Mutating a nanobody against a HigA family antidote protein

The target was a HigA family addiction module antidote protein from Bacillota.

Target sequence: MKSNHDISAIPPETVIWEQIRMHNMKKEEFTDRMFLSKENADSLLNGKMKLTYDIALRLKHVFGNSTDFWLNLESAYRKNKSELFK

Starting nanobody, numbered sequentially along the chain: QVQLQESGGGLVQAGESLRLSCAASGGVSSIDKLGWFRQAPGKEREFVASISREGGRSYAMDFVKGRFTISRDNSKNTLYLQMNSLKPEDTAVYYCAALLKNGYYDSDLGNVYWGQGTQVTVSS

Backbone model:
């Protein structure tokens, strides 16, 4: 079993892109269904945006999974990234 | 700041239609897209449909596609939701939403402005 440092560093945008591909969704459709501006959708997809509860709820509505799934993904990524830079 | 005022909700029977309106004022030039969300009792607010400020691109959830049509009147800064073939499961408070184009997302502030909501009740 890998440690939290090895497996929990998956960037949330990687999972979001996989969901987009699995749903055969165009980026413009994702942007509109997430009710995001082009700029904020780009930030989310490029890993420049924090996954807040509001964003996690929108991701749940667009792709499924739970709000907690998305929040835990963000939390694990942030923790792992911080430890790597110490 | 952007202000949104919904109207057109009410009590109808299954199979009937309603048209919701949302008048937008204040800062409307900064709006990127407009949309409708709904919240049924005991459930989280969910996306229904959106339309770009120019009106050229729109999307709706699959469950309402073909029954609900989102549109806007550019001259009146008014957003509409035409709801046809209403079902009891469409019962909810419907919220108009405006997304601003020049803000980047901040977890503390958000960039979506909400109306007060209008009740739609569909009896069987």
């Amino acid at each position: 079993m890998k440690s939290n440092h090895d497996i929990s560093a998956i960037p949330p945008e990687t999972v979001i892109w996989e969901q987009i591909r699995m749903h055969n969704m165009k980026k413009e459709e994702f942007t509109d269904r997430m009710f995001l501006s082009k700029e904020n959708a780009d930030s989310l997809l490029n890993g420049k945006m924090k996954l807040t509860y509001d964003i996690a709820l929108r991701l749940k509505h667009v792709f499924g999974n739970s709000t907690d799934f998305w929040l835990n993904l963000e939390s694990a990524y942030r923790k792992n990234k911080s430890e790597l830079f110490k | 700041q952007v202000q949104l005022q919904e109207s057109g909700g009410g009590l109808v029977q299954a199979g009937e239609s309603l048209r919701l309106s949302c008048a937008a004022s204040g800062g409307v030039s900064s709006i990127d897209k407009l949309g409708w969300f709904r919240q049924a009792p005991g459930k989280e607010r969910e996306f229904v449909a959106s339309i770009s400020r120019e009106g050229g691109r729109s999307y709706a959830m699959d469950f309402v596609k073909g029954r609900f049509t989102i549109s806007r009147d550019n001259s009146k800064n008014t957003l509409y939701l035409q709801m046809n073939s209403l079902k009891p499961e469409d019962t909810a408070v419907y919220y108009c939403a405006a997304l601003l184009k020049n803000g980047y997302y901040d977890s503390d502030l958000g960039n979506v402005y909400w109306g007060q909501g209008t009740q739609v009740t569909v009896s069987s």

Every structure and binding effect described here was computed rather than measured.

1. G103Y and S107G, both in CDR3, left predicted binding about unchanged. G103 had hydrogen bonded to target N40 through its backbone, whereas the tyrosine only brushed it, and position 107 grazed target T52 either way. Binder Y105 lost its hydrogen bonds to target T52 and D54, as did binder E44 to target Y53. The contacts did not explain why this cost so little. The starting design remained the template, meaning the best design so far.

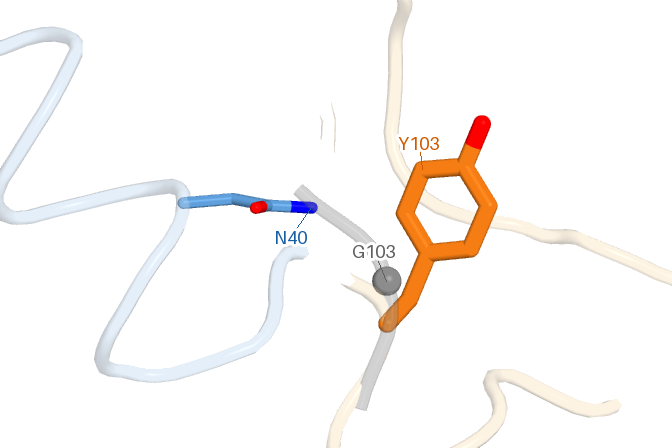
G103Y beside target N40, with the old side chain in gray, the new one in orange and the target in blue. The close-ups each come from a single predicted structure, whose polar contacts are dashed; the text goes by what most predictions agree on, which may be fewer bonds.

2. L34W and G35M in CDR1 were predicted to impair binding severely. Both original residues lay just within reach of target F35, and the mutant could not be placed reliably on the target. Two larger side chains may have crowded the space around that ring or disturbed the nanobody's fold.

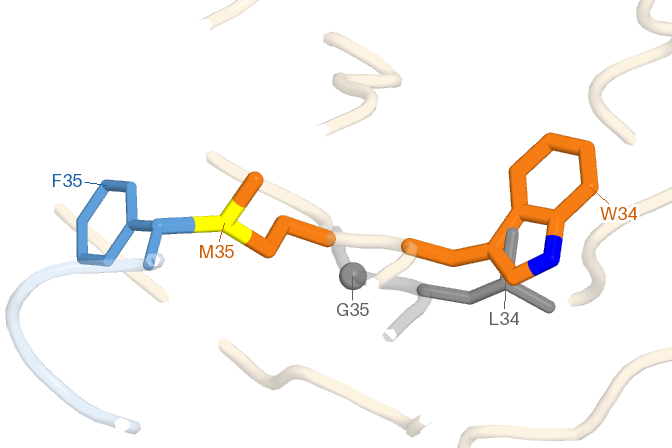
G35M and L34W next to target F35.

3. L34M in CDR1 with V112A in CDR3 came out level in the prediction, so the template stayed. Methionine, like leucine, hardly met target F35, while alanine gave up most of the valine's packing against it. That particular contact seemed dispensable here.

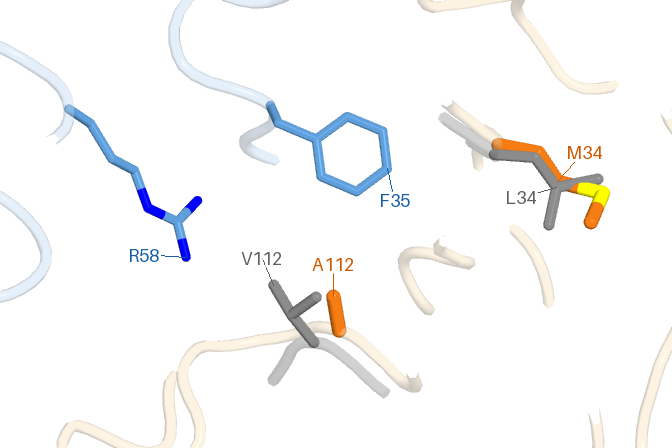
V112A and L34M with target F35 and R58.

4. The prediction put K33F in CDR1 with G103T in CDR3 far behind, with no dependable binding mode. Binder K33 had formed a salt bridge with target D32, rested against target F35 and hydrogen bonded to the backbone of target L36. Phenylalanine cannot make those polar interactions, a plausible cause, although threonine might also have disturbed the backbone bond from position 103 to target N40.

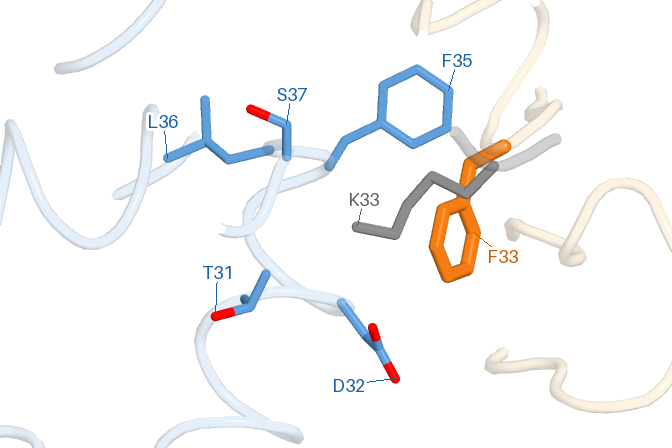
K33F among target T31, D32, F35, L36 and S37.

5. G35R in CDR1 and R57Q in CDR2 were predicted to impair binding greatly. No convincing complex emerged. Glutamine removed the charge behind R57's salt bridge to target D32, and arginine put a long, charged chain where glycine had skimmed the hydrophobic target F35. Either could have been responsible.

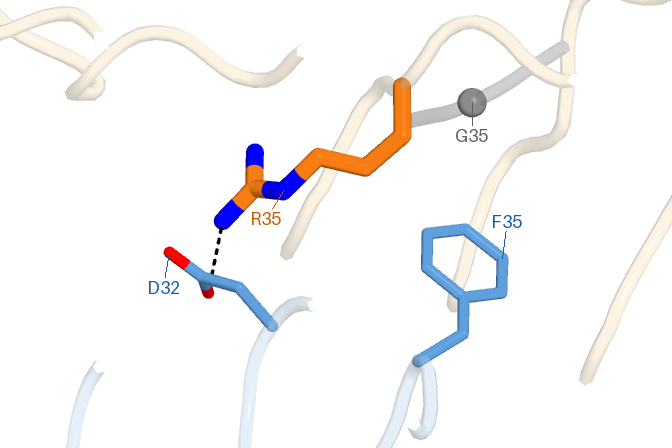
G35R near target D32 and F35.

6. With S50H in CDR2 and K101H in CDR3, the design came out behind in the prediction. H50 kept the serine's contact with target F35 and also reached target D32, while position 101 made no lasting contact in either form. Binder L109 now met target I55, but G103 lost its bond to target N40, and Y105 left target N40 and M49. The added contacts apparently did not compensate for those CDR3 lost.

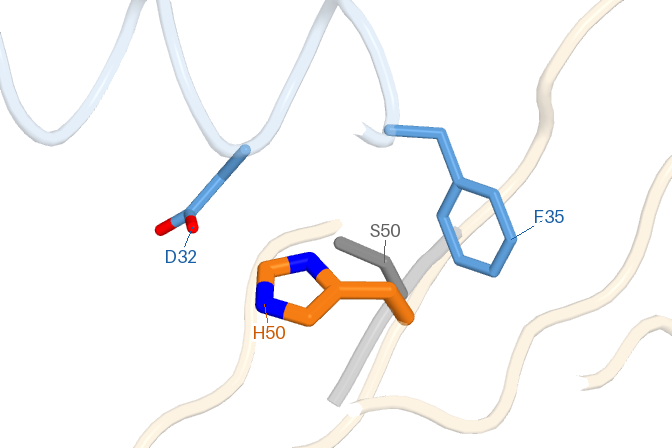
S50H with target D32 and F35.

7. L34I in CDR1 plus L99F in CDR3 fell far behind in the prediction. L99 had lain across the target loop of F35, L36 and S37, whereas L34 was peripheral. The mutant's placement was too uncertain to read, but a rigid ring may have fitted that loop poorly, or the branching of isoleucine may have strained CDR1.

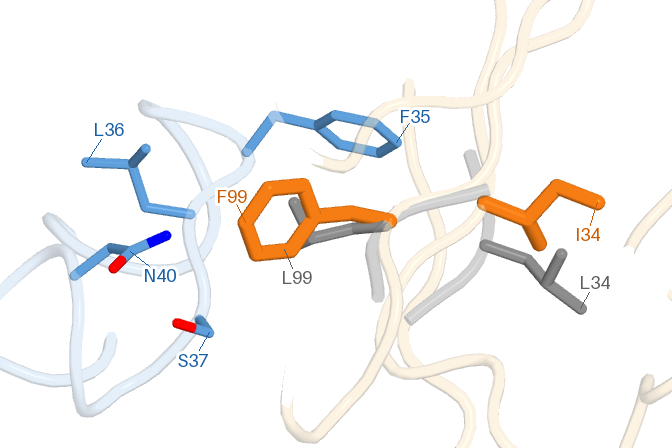
L99F and L34I with target F35, L36, S37 and N40.

8. L109G and V112I, both in CDR3, were predicted to improve binding, and this design became the template. Position 109 had no persistent target contact before or after. I112 sat against target F35 as valine had, and binder G103 lost its backbone bond to target N40. The extra carbon of isoleucine may have filled the space by the ring better, or glycine may have let the loop settle; the trial did not separate these.

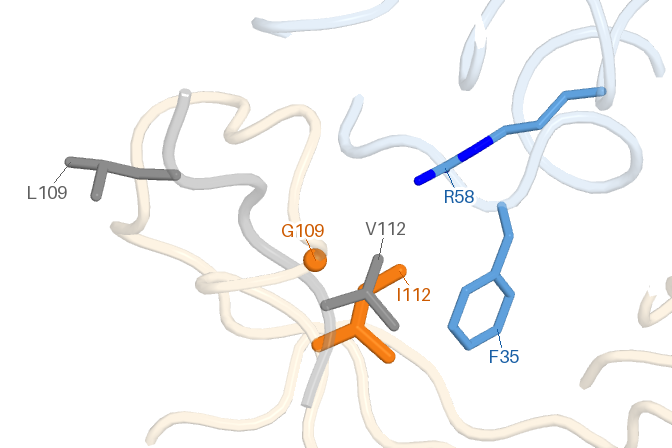
V112I and L109G with target F35 and R58.

9. S107P and D108S in CDR3 made no real difference to predicted binding and were not kept. Proline leaned on target T52 just as serine did in this template, and neither residue at 108 held a contact. This stretch appeared tolerant of modest changes.

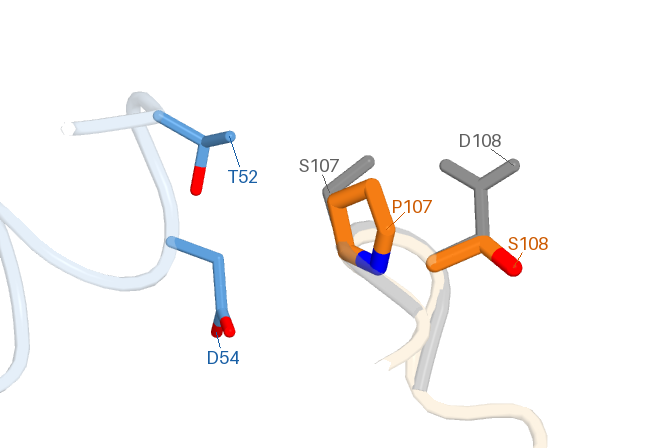
S107P and D108S near target T52 and D54.

10. L99M and S107Y, again in CDR3, were predicted to impair binding. Methionine still covered target F35, L36 and S37, but tyrosine lost the contact with target T52. A salt bridge gained between binder E44 and target K60 did not make up the difference. Tyrosine may have been too large for a spot that had accepted glycine and proline, or flexible methionine may have fitted less snugly than leucine.

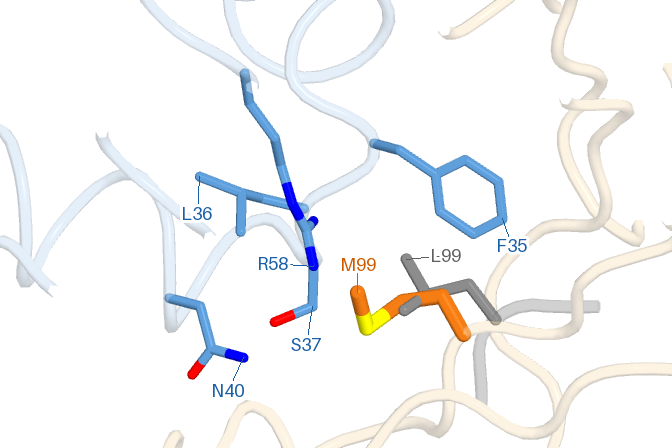
L99M with target F35, L36, S37, N40 and R58.

11. The CDR3 pair A97V and L99R came out far behind in the prediction. Both original side chains had pressed against target F35, and the mutant yielded no trustworthy arrangement. Added bulk at 97, a buried charge at 99, or both probably spoiled this hydrophobic patch.

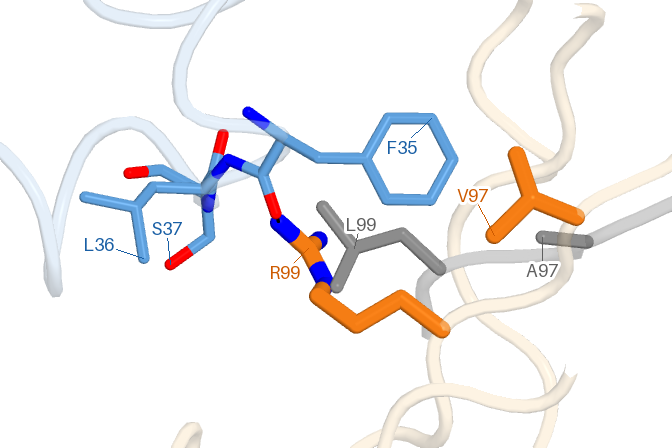
L99R and A97V beside target F35, L36 and S37.

12. K33Y in CDR1 and I112K in CDR3 were predicted to impair binding heavily. With no reliable complex to inspect, only the old contacts offered clues. Tyrosine could not replace the lysine's salt bridge to target D32, and the new lysine brought a charge where isoleucine had touched target F35.

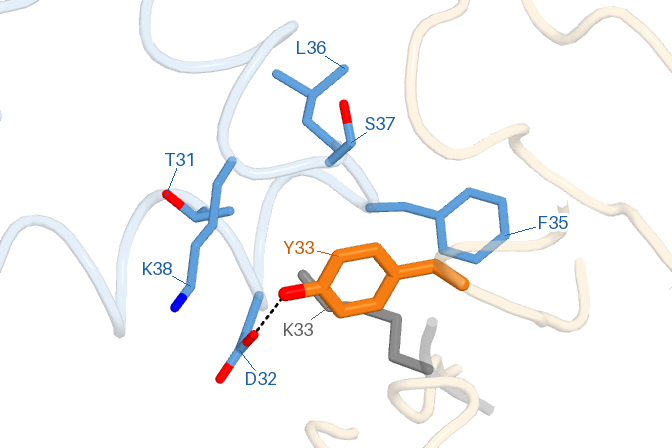
K33Y among target T31, D32, F35, L36, S37 and K38.

13. For K33H in CDR1 with A97W in CDR3, predicted binding fell far behind the template's. The binding mode was again unresolved. Histidine is shorter than lysine and mostly neutral, so it was probably a poor partner for target D32, while tryptophan may have taken the room that alanine left for target F35.

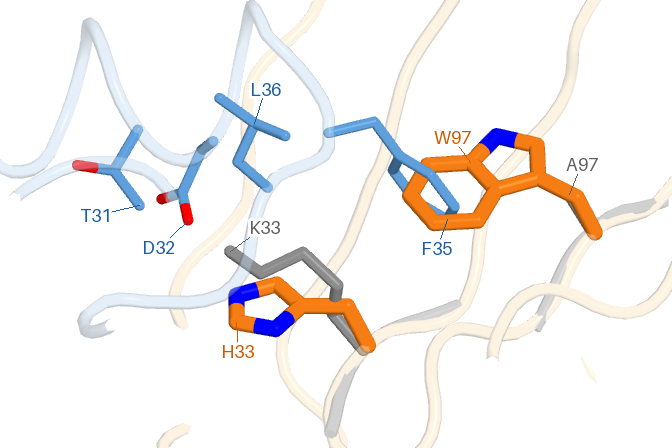
K33H and A97W laid onto the template's pose, with target T31, D32, F35 and L36.

14. L34F and G35S in CDR1 came out behind in the prediction. Position 34 stayed marginal, while serine made fuller contact with target F35 than glycine had. Binder G103 regained its bond to target N40, but framework E46 lost contact with target H61. Together with trials 2 and 5, this suggested that binder position 35 had little room for a side chain, though it was never mutated alone.

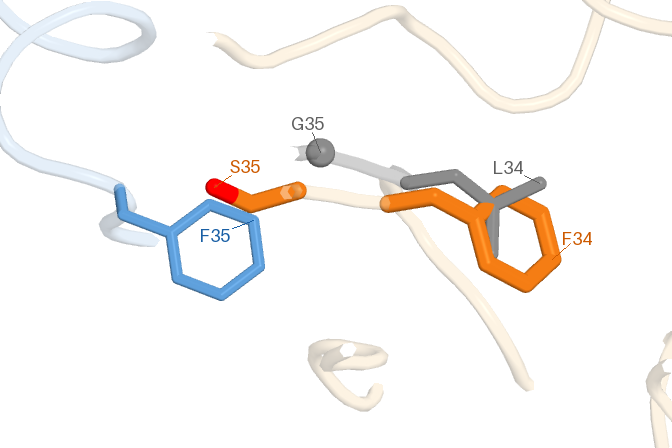
G35S and L34F next to target F35.

15. S50A and Y59N in CDR2 were predicted to improve binding, and both joined the template. Alanine kept the contact with target F35 while shedding a hydroxyl. Y59 had touched target E29 and R33 and hydrogen bonded to the latter; N59 instead touched target E29 and D32 and bonded to D32. Target R33 gained a hydrogen bond to the backbone of binder A60 and a salt bridge with binder D62, so the shorter asparagine may have let it reach the framework. Binder E44 also traded its bond to target Y53 for a salt bridge with target K60.

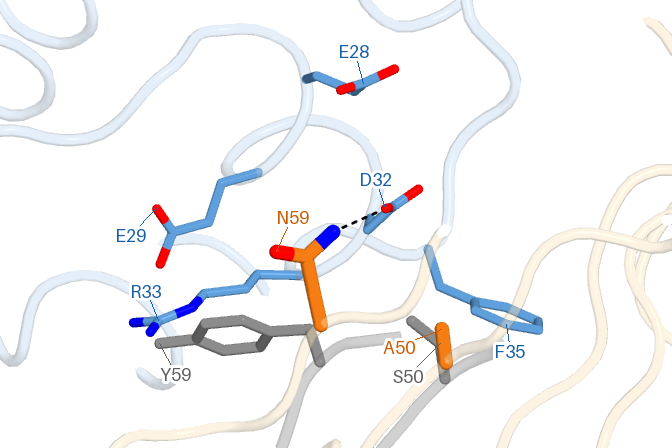
Y59N and S50A with target E28, E29, D32, R33 and F35.

16. D32Y in the binder's CDR1 and the reversion N59Y in CDR2 came out far behind in the prediction. Y32 rested on target S37, which the aspartate had only grazed. Y59 hydrogen bonded to target E29 in place of target D32 and again lay against target R33. Framework E44 gained a bond to target H61, but E44, E46 and F47 lost their packing with target L57, H61 and F35 respectively, suggesting a less well seated framework.

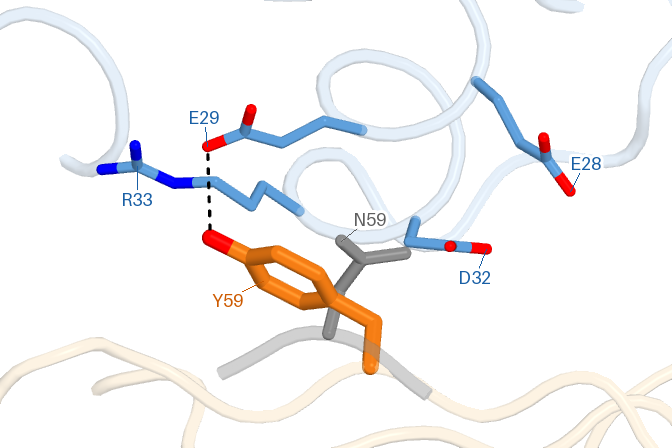
N59Y with target E28, E29, D32 and R33.

17. Pairing N59Y with D108S in CDR3 was predicted to impair binding sharply. Position 108 still had no stable contact, and Y59 again bonded to target E29 at the expense of target D32. Binder A60 lost its backbone bond to target R33, while E46 and F47 came away from target H61 and F35. Since D108S had been tolerated in trial 9, the tyrosine was the likelier cause.

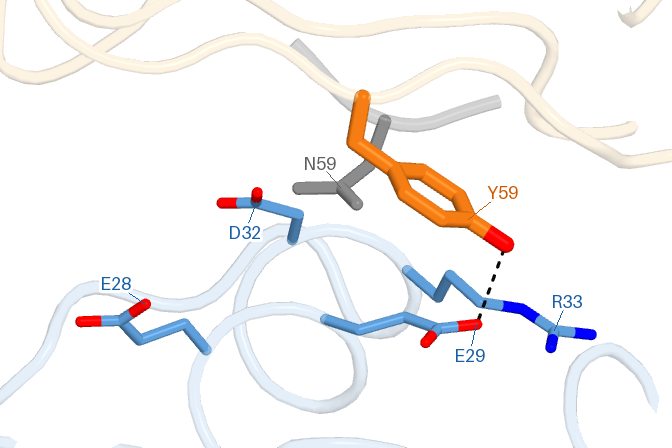
N59Y beside target E28, E29, D32 and R33.

18. N59Y with S107P in CDR3 landed far behind in the prediction, leaving the template unchanged. Proline preserved the contact with target T52. Y59 lay against target E29 and R33, and that arginine lost its links to binder A60 and D62. The same large setback with different partner mutations pointed to tyrosine 59, at least alongside A50.

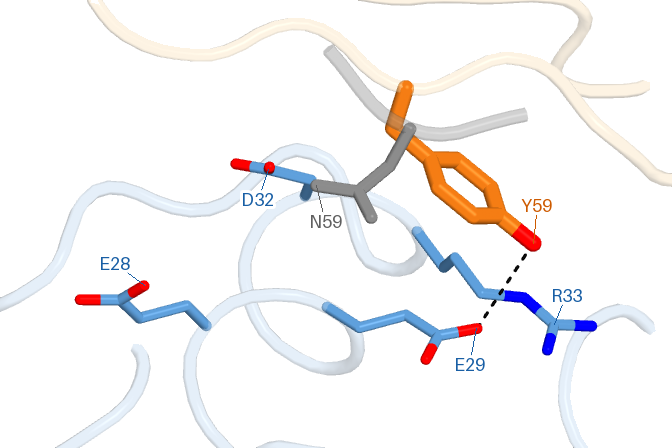
N59Y and the neighbouring target residues E28, E29, D32 and R33.

The best design overall came from trial 15 and carried S50A, Y59N, L109G and V112I. It came out far ahead of the starting nanobody in the prediction, with moderate confidence in its modelled interface.

Final sequence: QVQLQESGGGLVQAGESLRLSCAASGGVSSIDKLGWFRQAPGKEREFVAAISREGGRSNAMDFVKGRFTISRDNSKNTLYLQMNSLKPEDTAVYYCAALLKNGYYDSDGGNIYWGQGTQVTVSS

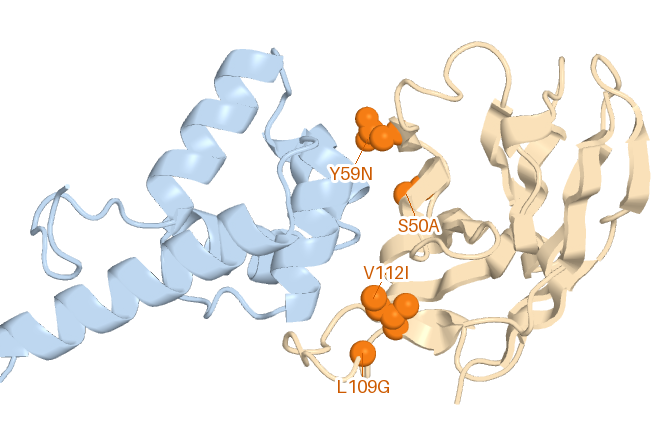
The whole final complex, with the target in pale blue, the binder in pale orange and the side chains that differ from the start as orange spheres.

Above all, the predictions favored a close-fitting, largely hydrophobic pocket for target F35. The binder built it from aromatic F37 and F47, small A50 and A97, and aliphatic L99 and I112, with G35 apparently leaving room. Lysine suited binder position 33 because it could line that pocket while reaching target D32 and the backbone of target L36. Mutations were always paired, so these individual preferences remain inferences.

Along the charged target helix, the predictions favored complementary polar groups: binder R57 for target E28 and D32, a short hydrogen bonding asparagine at 59, and binder D62 and the A60 backbone for target R33. Farther out, binder Y105 covered target N40, M49 and I55 and bonded to target T52 and D54, while binder E44 paired with target K60. Modest changes at binder positions 107 and 108 were tolerated. The changes to avoid, going by the predictions, were large side chains or new charges in the pocket for target F35, replacing binder K33, and restoring tyrosine at binder position 59.